# Designing a minibinder for holo-[acyl-carrier-protein] synthase

Target, holo-[acyl-carrier-protein] synthase: MGITPKAGEEEIQVGIDLVEVGRVQRLIEKWGERFKRRVFTDGEIAFSETLKNKYQSYASRFCAKEALLKAIGTGLSHGVRWKDMEVVDDGRRKPSFSLEGRVAELVGERRVTLSLSHTSEYATAIVILS

Starting binder: MLSFAEDIAARLLKAKTPLEALDALLAARDEHPERLVESAFNSLYQVFVDYNDGKITRDELRERVREIVRAQQ

Co-folded model of the target and the binder:
């Protein structure tokens, strides 16, 4: 008779990503809506466009989604879409994810923890599935 | 004179970051709008990510790009 861990207690998944803000800015300047609407939800675009430093906001959100994809391990395969992942941030509370579609199914009942940090030049994100 | 698949693979192999890969794929779609459907775009992006993370080789990238491009035809 042994001790059996509960599902998920030993299978913590982690993803981390680092992105240059200037590269995100250059892509947005070059492609405009074709890039923004591929990667970001309408809510994310609306929020970012209210900020003086909107490119840090876009870079952080891209970084967060990449970190989540690394944590789940599938990438954009198996029907996972960029816009099914939304970073929710009202500026007063810790950023979090709102997930839909296939990515929500893959995450299941696990807790998704997101932490973001940035400088003027870089954005980084860590995602923990636990 | 490269096939479409070989052109895409060459563009992805020149990319140094995921954002450069997105740039390359957007450019390819702009040049040939009916040759990259939405599902192929995301699959090709992921091929680059796997390569950039060291999960597949340059030859495996070329092979997977050919498979994705052929599946559209």
């Amino acid at each position: 008779m042994g001790i059996t861990p509960k599902a998920g207690e030993e299978e913590i998944q982690v993803g981390i990503d680092l992105v240059e803000v200037g590269r995100v800015q250059r892509l947005i300047e070059k492609w405009g809506e074709r890039f923004k609407r591929r990667v970001f939800t309408d809510g994310e675009i609306a929020f970012s466009e209210t900020l003086k430093n909107k490119y840090q906001s876009y870079a952080s959100r891209f970084c967060a989604k990449e970190a989540l994809l690394k944590a789940i391990g599938t990438g954009l395969s198996h029907g996972v879409r960029w816009k099914d992942m939304e970073v929710v941030d009202d500026g007063r509370r810790k950023p979090s994810f709102s997930l839909e579609g296939r990515v929500a199914e893959l995450v299941g009942e696990r807790r998704v923890t997101l932490s973001l940090s940035h400088t003027s030049e870089y954005a980084t994100a860590i995602v923990i599935l636990s | 004179m490269l096939s479409f698949a070989e052109d895409i693979a060459a563009r992805l192999l020149k990319a140094k970051t995921p954002l450069e890969a997105l740039d390359a794929l957007l450019a390819a779609r702009d040049e040939h709008p009916e040759r990259l459907v939405e599902s192929a775009f995301n699959s090709l992006y992921q091929v680059f990510v796997d390569y950039n993370d060291g999960k597949i080789t340059r030859d495996e990238l070329r092979e997977r790009v050919r498979e994705i491009v052929r599946a559209q035809q």

All structures and effects described here come from a structural model, so they are plausible predictions that no experiment has checked.

## Helix 2, helix 3 and the loop between them

What does L26F/F41V do to the starting binder, our first reference?

It is expected to hurt. The binder's L26 rests against target W31 and F35, and the larger phenylalanine also reaches R34 and R38. Binder position 41 still touches target R38 as valine, while binder E38 and N42 gain hydrogen bonds to that arginine. These added contacts do not explain the setback.

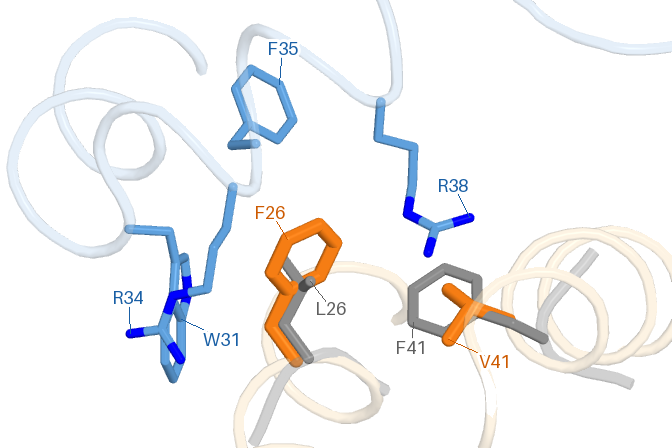
L26F/F41V beside target W31, R34, F35 and R38, with old side chains gray, new ones orange and target residues blue. In every panel, a dashed line is a polar contact in that particular model; the description keeps to bonds found in a majority of the models.

How does the loop variant P33G/R35T fare?

This pair is expected to help, and it becomes the reference. Neither position holds a steady contact before or after, so the effect is probably indirect, perhaps through the loop's shape. The binder's L22 now meets target F35, and its L36 backbone hydrogen-bonds to target R38. Binder E38 moves its salt bridge from target R38 to R81.

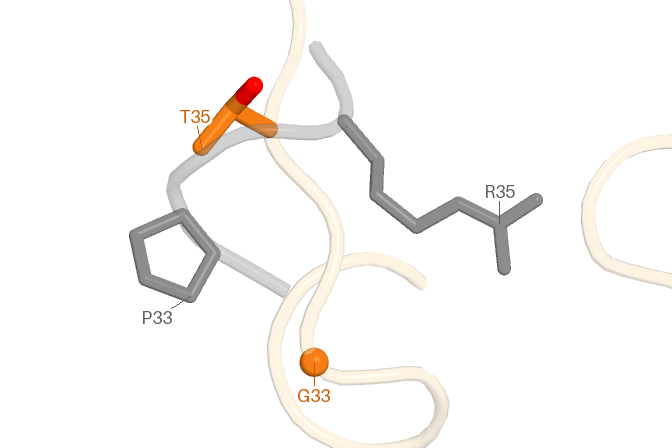
P33G/R35T, with the old binder laid onto the new pose and no target residue close enough to draw.

What follows from L36I/E38K?

The variant is expected to hurt badly. Binder position 36 loses its backbone hydrogen bond to target R38, and position 38 loses its salt bridge to target R81. Lysine plausibly suits a place near these arginines less than glutamate does, though either swap could be responsible.

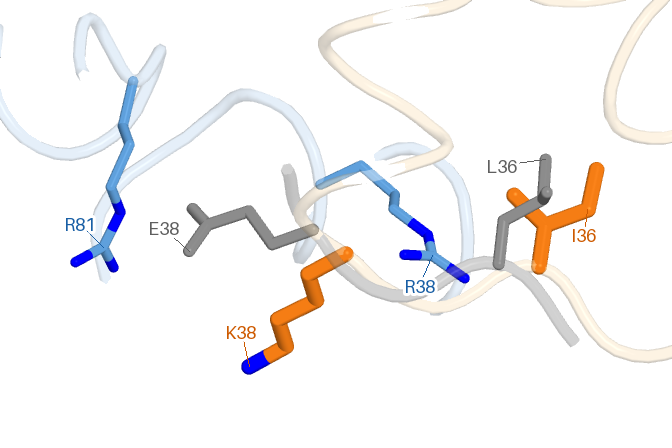
L36I/E38K with target R38 and R81.

On helix 2, what is the effect of D23E/A27L?

These swaps are expected to hurt. Binder E23 keeps the aspartate's salt bridge to target K30 and hydrogen bond to W31, and adds packing against that ring. The binder's new leucine touches W31, as its alanine did. The contacts show no clear cause, although larger side chains might crowd the tryptophan.

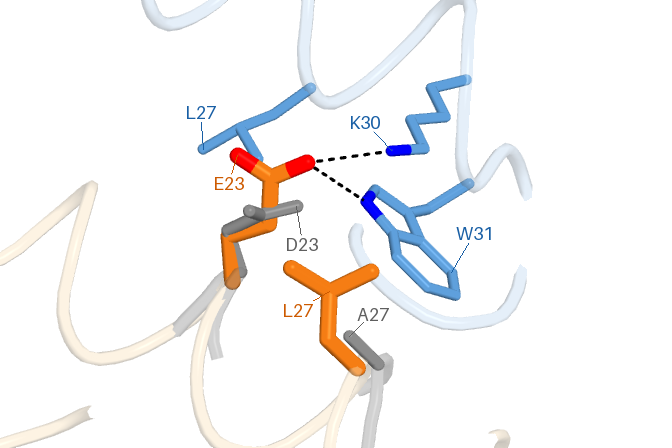
D23E/A27L with target L27, K30 and W31.

How does L36W/E38V compare with the reference?

It is expected to hurt severely. Again the binder loses the backbone hydrogen bond to target R38 and the salt bridge to target R81. Valine is uncharged, so repulsion cannot account for both variants at these positions. The shared loss of polar contacts is a likelier explanation.

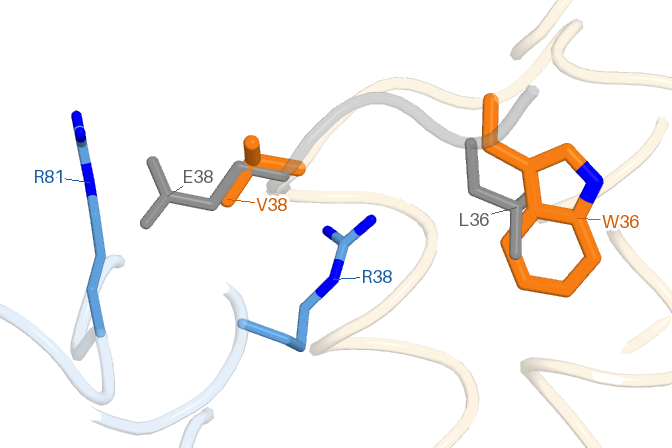
L36W/E38V with target R38 and R81.

## Around the target's W31, F35 and F62

What happens with L26N alone?

The swap is expected to hurt. The binder's leucine lies against both W31 and F35 of the target, whereas asparagine keeps only W31. A polar amide is probably a poor cover for this aromatic surface.

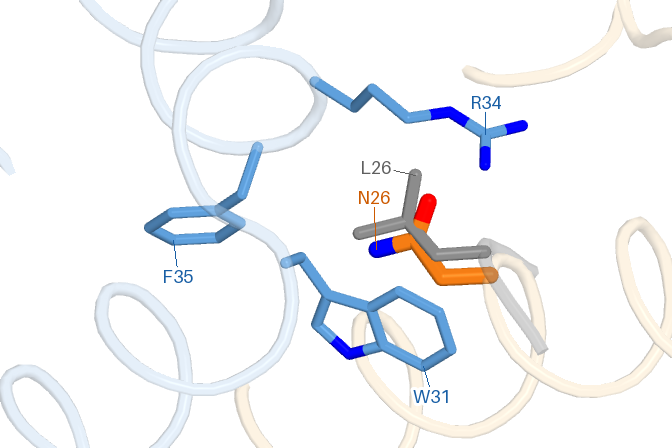
L26N with target W31, R34 and F35.

And with L19A?

This too is expected to hurt. Binder L19 nestles among target V19, R23, V24, L27 and F62, but alanine reaches only R23 and L27. Filling this largely nonpolar patch appears to matter, and a new contact between binder T17 and target R23 does not compensate.

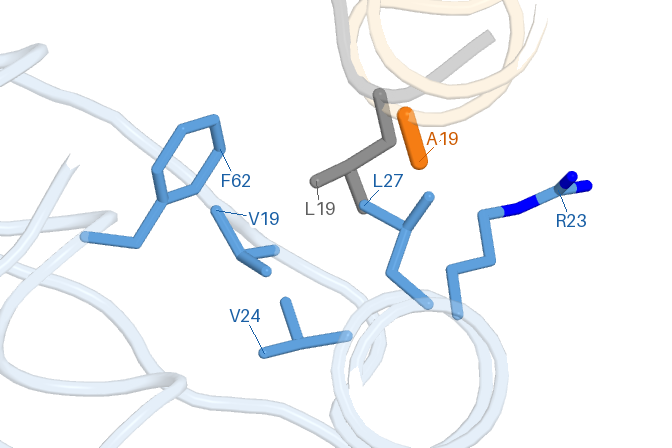
L19A with target V19, R23, V24, L27 and F62.

What comes of L19D/E38R?

The pair is expected to hurt greatly, and the model can no longer place the binder reliably, so new contacts cannot be read. In the reference's pose, aspartate would bring a charge into the patch around target V24 and F62, while arginine would replace the acidic partner of target R81. Either could be costly.

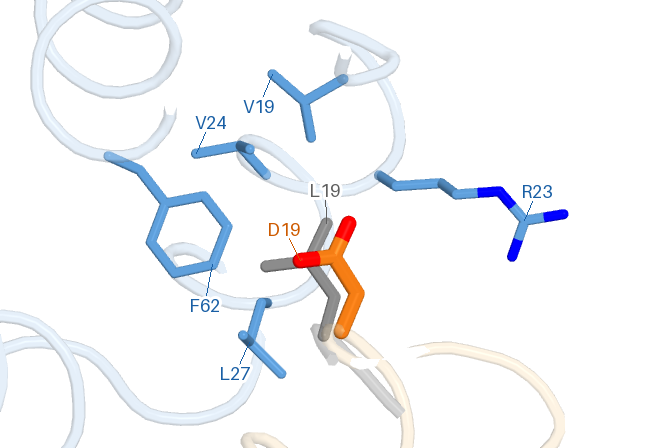
L19D laid onto the earlier design's pose, with target V19, R23, V24, L27 and F62.

## From the target's E66 to its R23

Where does P18G/V49K lead?

It is expected to help, and both swaps join the reference. Binder V49 has no steady partner, but the longer, positive lysine forms a salt bridge with target E66. Binder P18 only grazes target F62, so glycine gives up little contact. The salt bridge is an appealing explanation, but no variant separates the swaps.

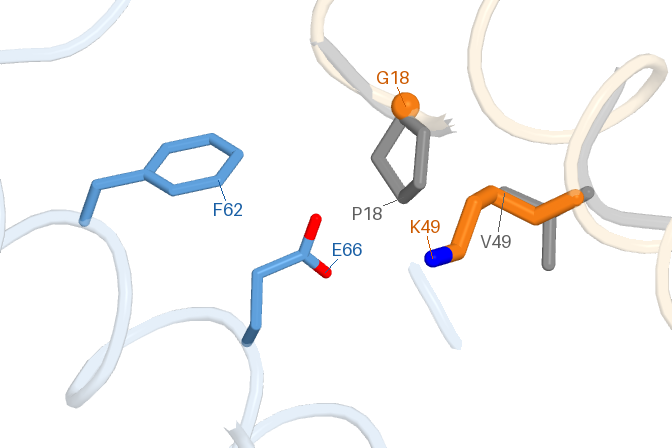
P18G/V49K with target F62 and E66.

What should we expect of L22K/Q46T?

This variant is expected to hurt considerably. Binder L22 leans on target F62, and lysine extends among F35, V39, F62 and W82, probably burying a charge without a partner. Meanwhile, the binder's shorter T46 loses the glutamine's packing against target G75 and its hydrogen bond to the target's L76 backbone. Both changes may contribute.

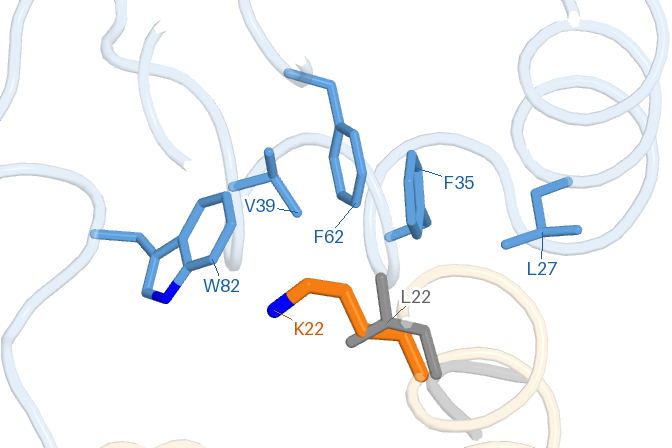
L22K with target L27, F35, V39, F62 and W82.

How does the binder respond to E20L/R29K?

The swaps are expected to hurt sharply, leaving no trustworthy model of the complex. Leucine cannot make the salt bridge that binder E20 forms with target R23, and lysine preserves the positive charge that binder R29 holds near target R34. Losing the acid is the larger chemical change, but this pair alone cannot establish the cause.

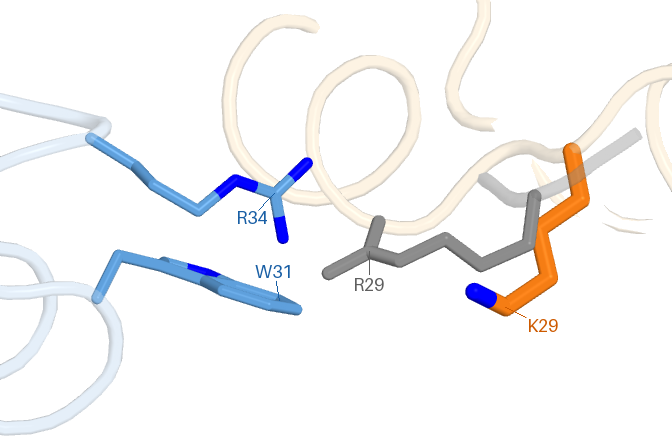
R29K with target W31 and R34.

What about L22F/E38N?

Together they are expected to hurt a great deal. Binder F22 keeps target F62 and adds F35, R38, V39 and W82, but binder L26 loses target R34 and F35, suggesting that the ring displaces its neighbor. Binder E38 only brushes target R38 and R81 in this reference, and asparagine hydrogen-bonds to R38, so a lost salt bridge is an unlikely explanation here.

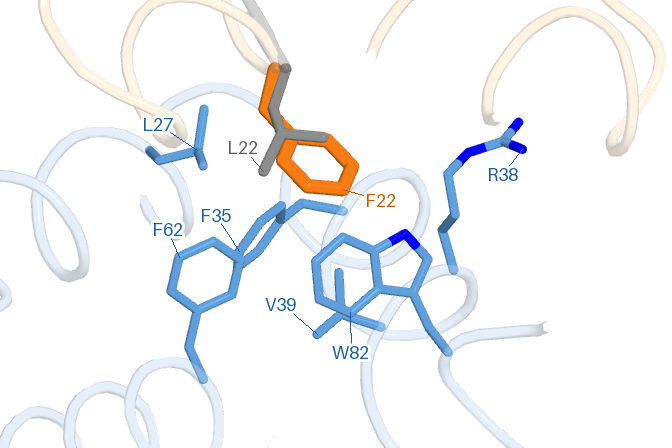
L22F with target L27, F35, R38, V39, F62 and W82.

## Beside the target's R34 and R38

What does L26N do now that the reference includes P18G/V49K?

It is again expected to hurt. Binder L26 here touches target L27, W31, R34 and F35, and asparagine retains only W31. The same outcome in both backgrounds strengthens the case for a nonpolar side chain.

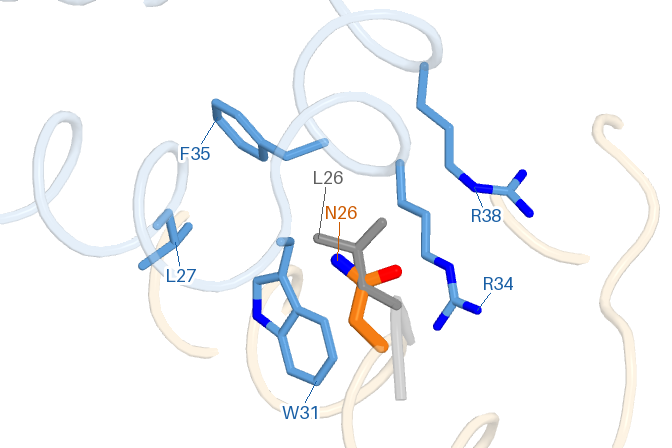
L26N with target L27, W31, R34, F35 and R38.

How does L26I/R29K turn out?

It is expected to make little difference, and the reference stays. Binder I26 loses target L27 but still covers W31, R34 and F35, while binder K29 sits near the like charges of target R34 and R38. Each position keeps its chemical character. Because R29K is tolerated here, E20L is the likelier culprit in E20L/R29K.

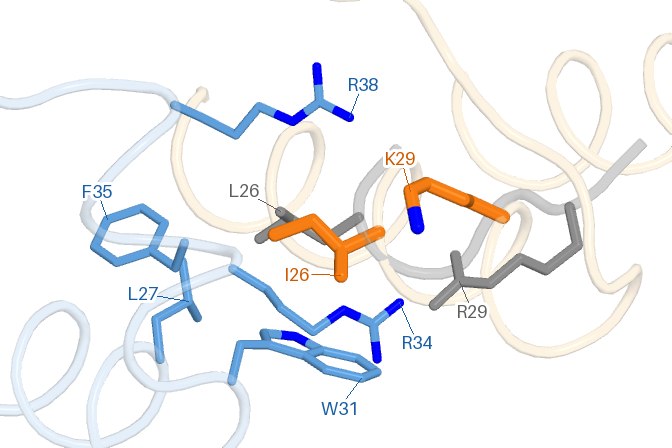
L26I/R29K with target L27, W31, R34, F35 and R38.

What if the charge is reversed with R29E?

This swap is expected to help and is carried forward. The binder's arginine sits near the similarly positive target R34, whereas glutamate forms a salt bridge with target R38. Trading repulsion for attraction probably explains the gain. Binder L19, L22 and D30 also pick up packing against target L27, F35 and W31, respectively.

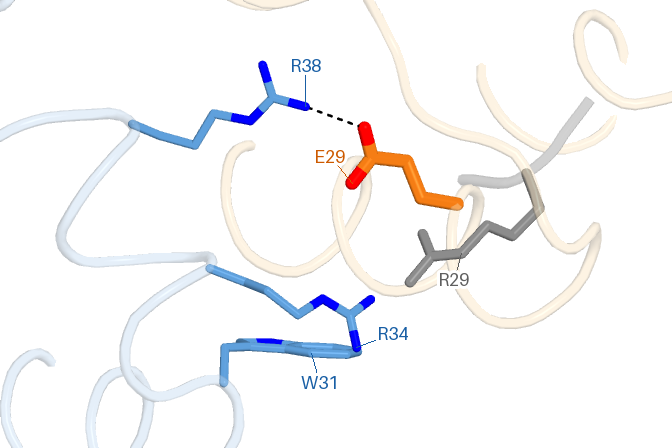
R29E with target W31, R34 and R38.

## The aromatic residues of helix 3

What results from F41A/Y45G?

The variant is expected to hurt. Binder A41 still touches target R38, but G45 loses the tyrosine's hydrogen bond to target E66 and its packing against L76 and W82. Glycine may also loosen the helix, and the binder's L36 backbone lets go of target R38. Losing tyrosine looks important, though it is not tested alone.

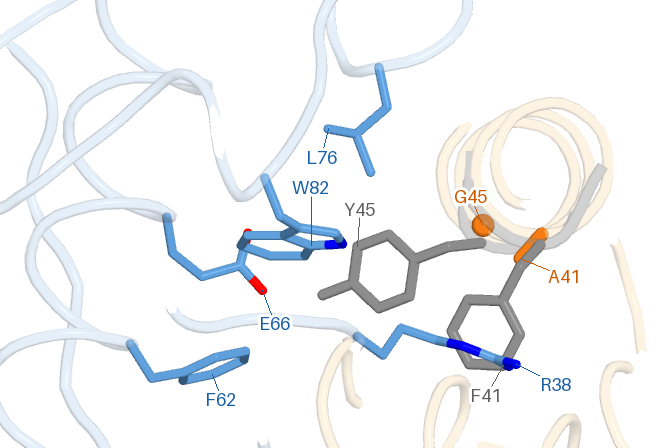
F41A/Y45G with target R38, F62, E66, L76 and W82.

## The whole interface

The best design carries P18G/R29E/P33G/R35T/V49K, which together are expected to help greatly relative to the start: MLSFAEDIAARLLKAKTGLEALDALLAAEDEHGETLVESAFNSLYQVFKDYNDGKITRDELRERVREIVRAQQ

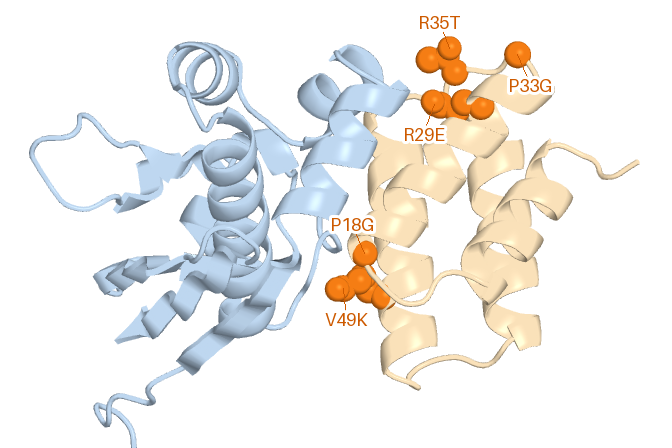
The final complex, with the target pale blue, the binder pale orange and side chains that differ from the start as orange spheres.

The predictions favor an aliphatic core on binder helix 2, with leucines at 19 and 22 and leucine or possibly isoleucine at 26, covering target V24, L27, W31, F35 and F62. Around it they favor acids: binder E20, D23, E29 and D30 pair with target R23, K30, R38 and R34, respectively. On binder helix 3, Y45 and K49 engage target E66, and Q46 hydrogen-bonds to the target's L76 backbone. The favored binder loop, with G33 and T35, presents its L36 backbone to target R38.

In the binder, the predictions argue against shrinking L19, making position 26 polar or leaving position 29 positive. Paired swaps suggest, less firmly, avoiding charges or aromatic rings in the core, extra bulk at 23 and 27, and replacement of E20, L36, E38, Y45 or Q46.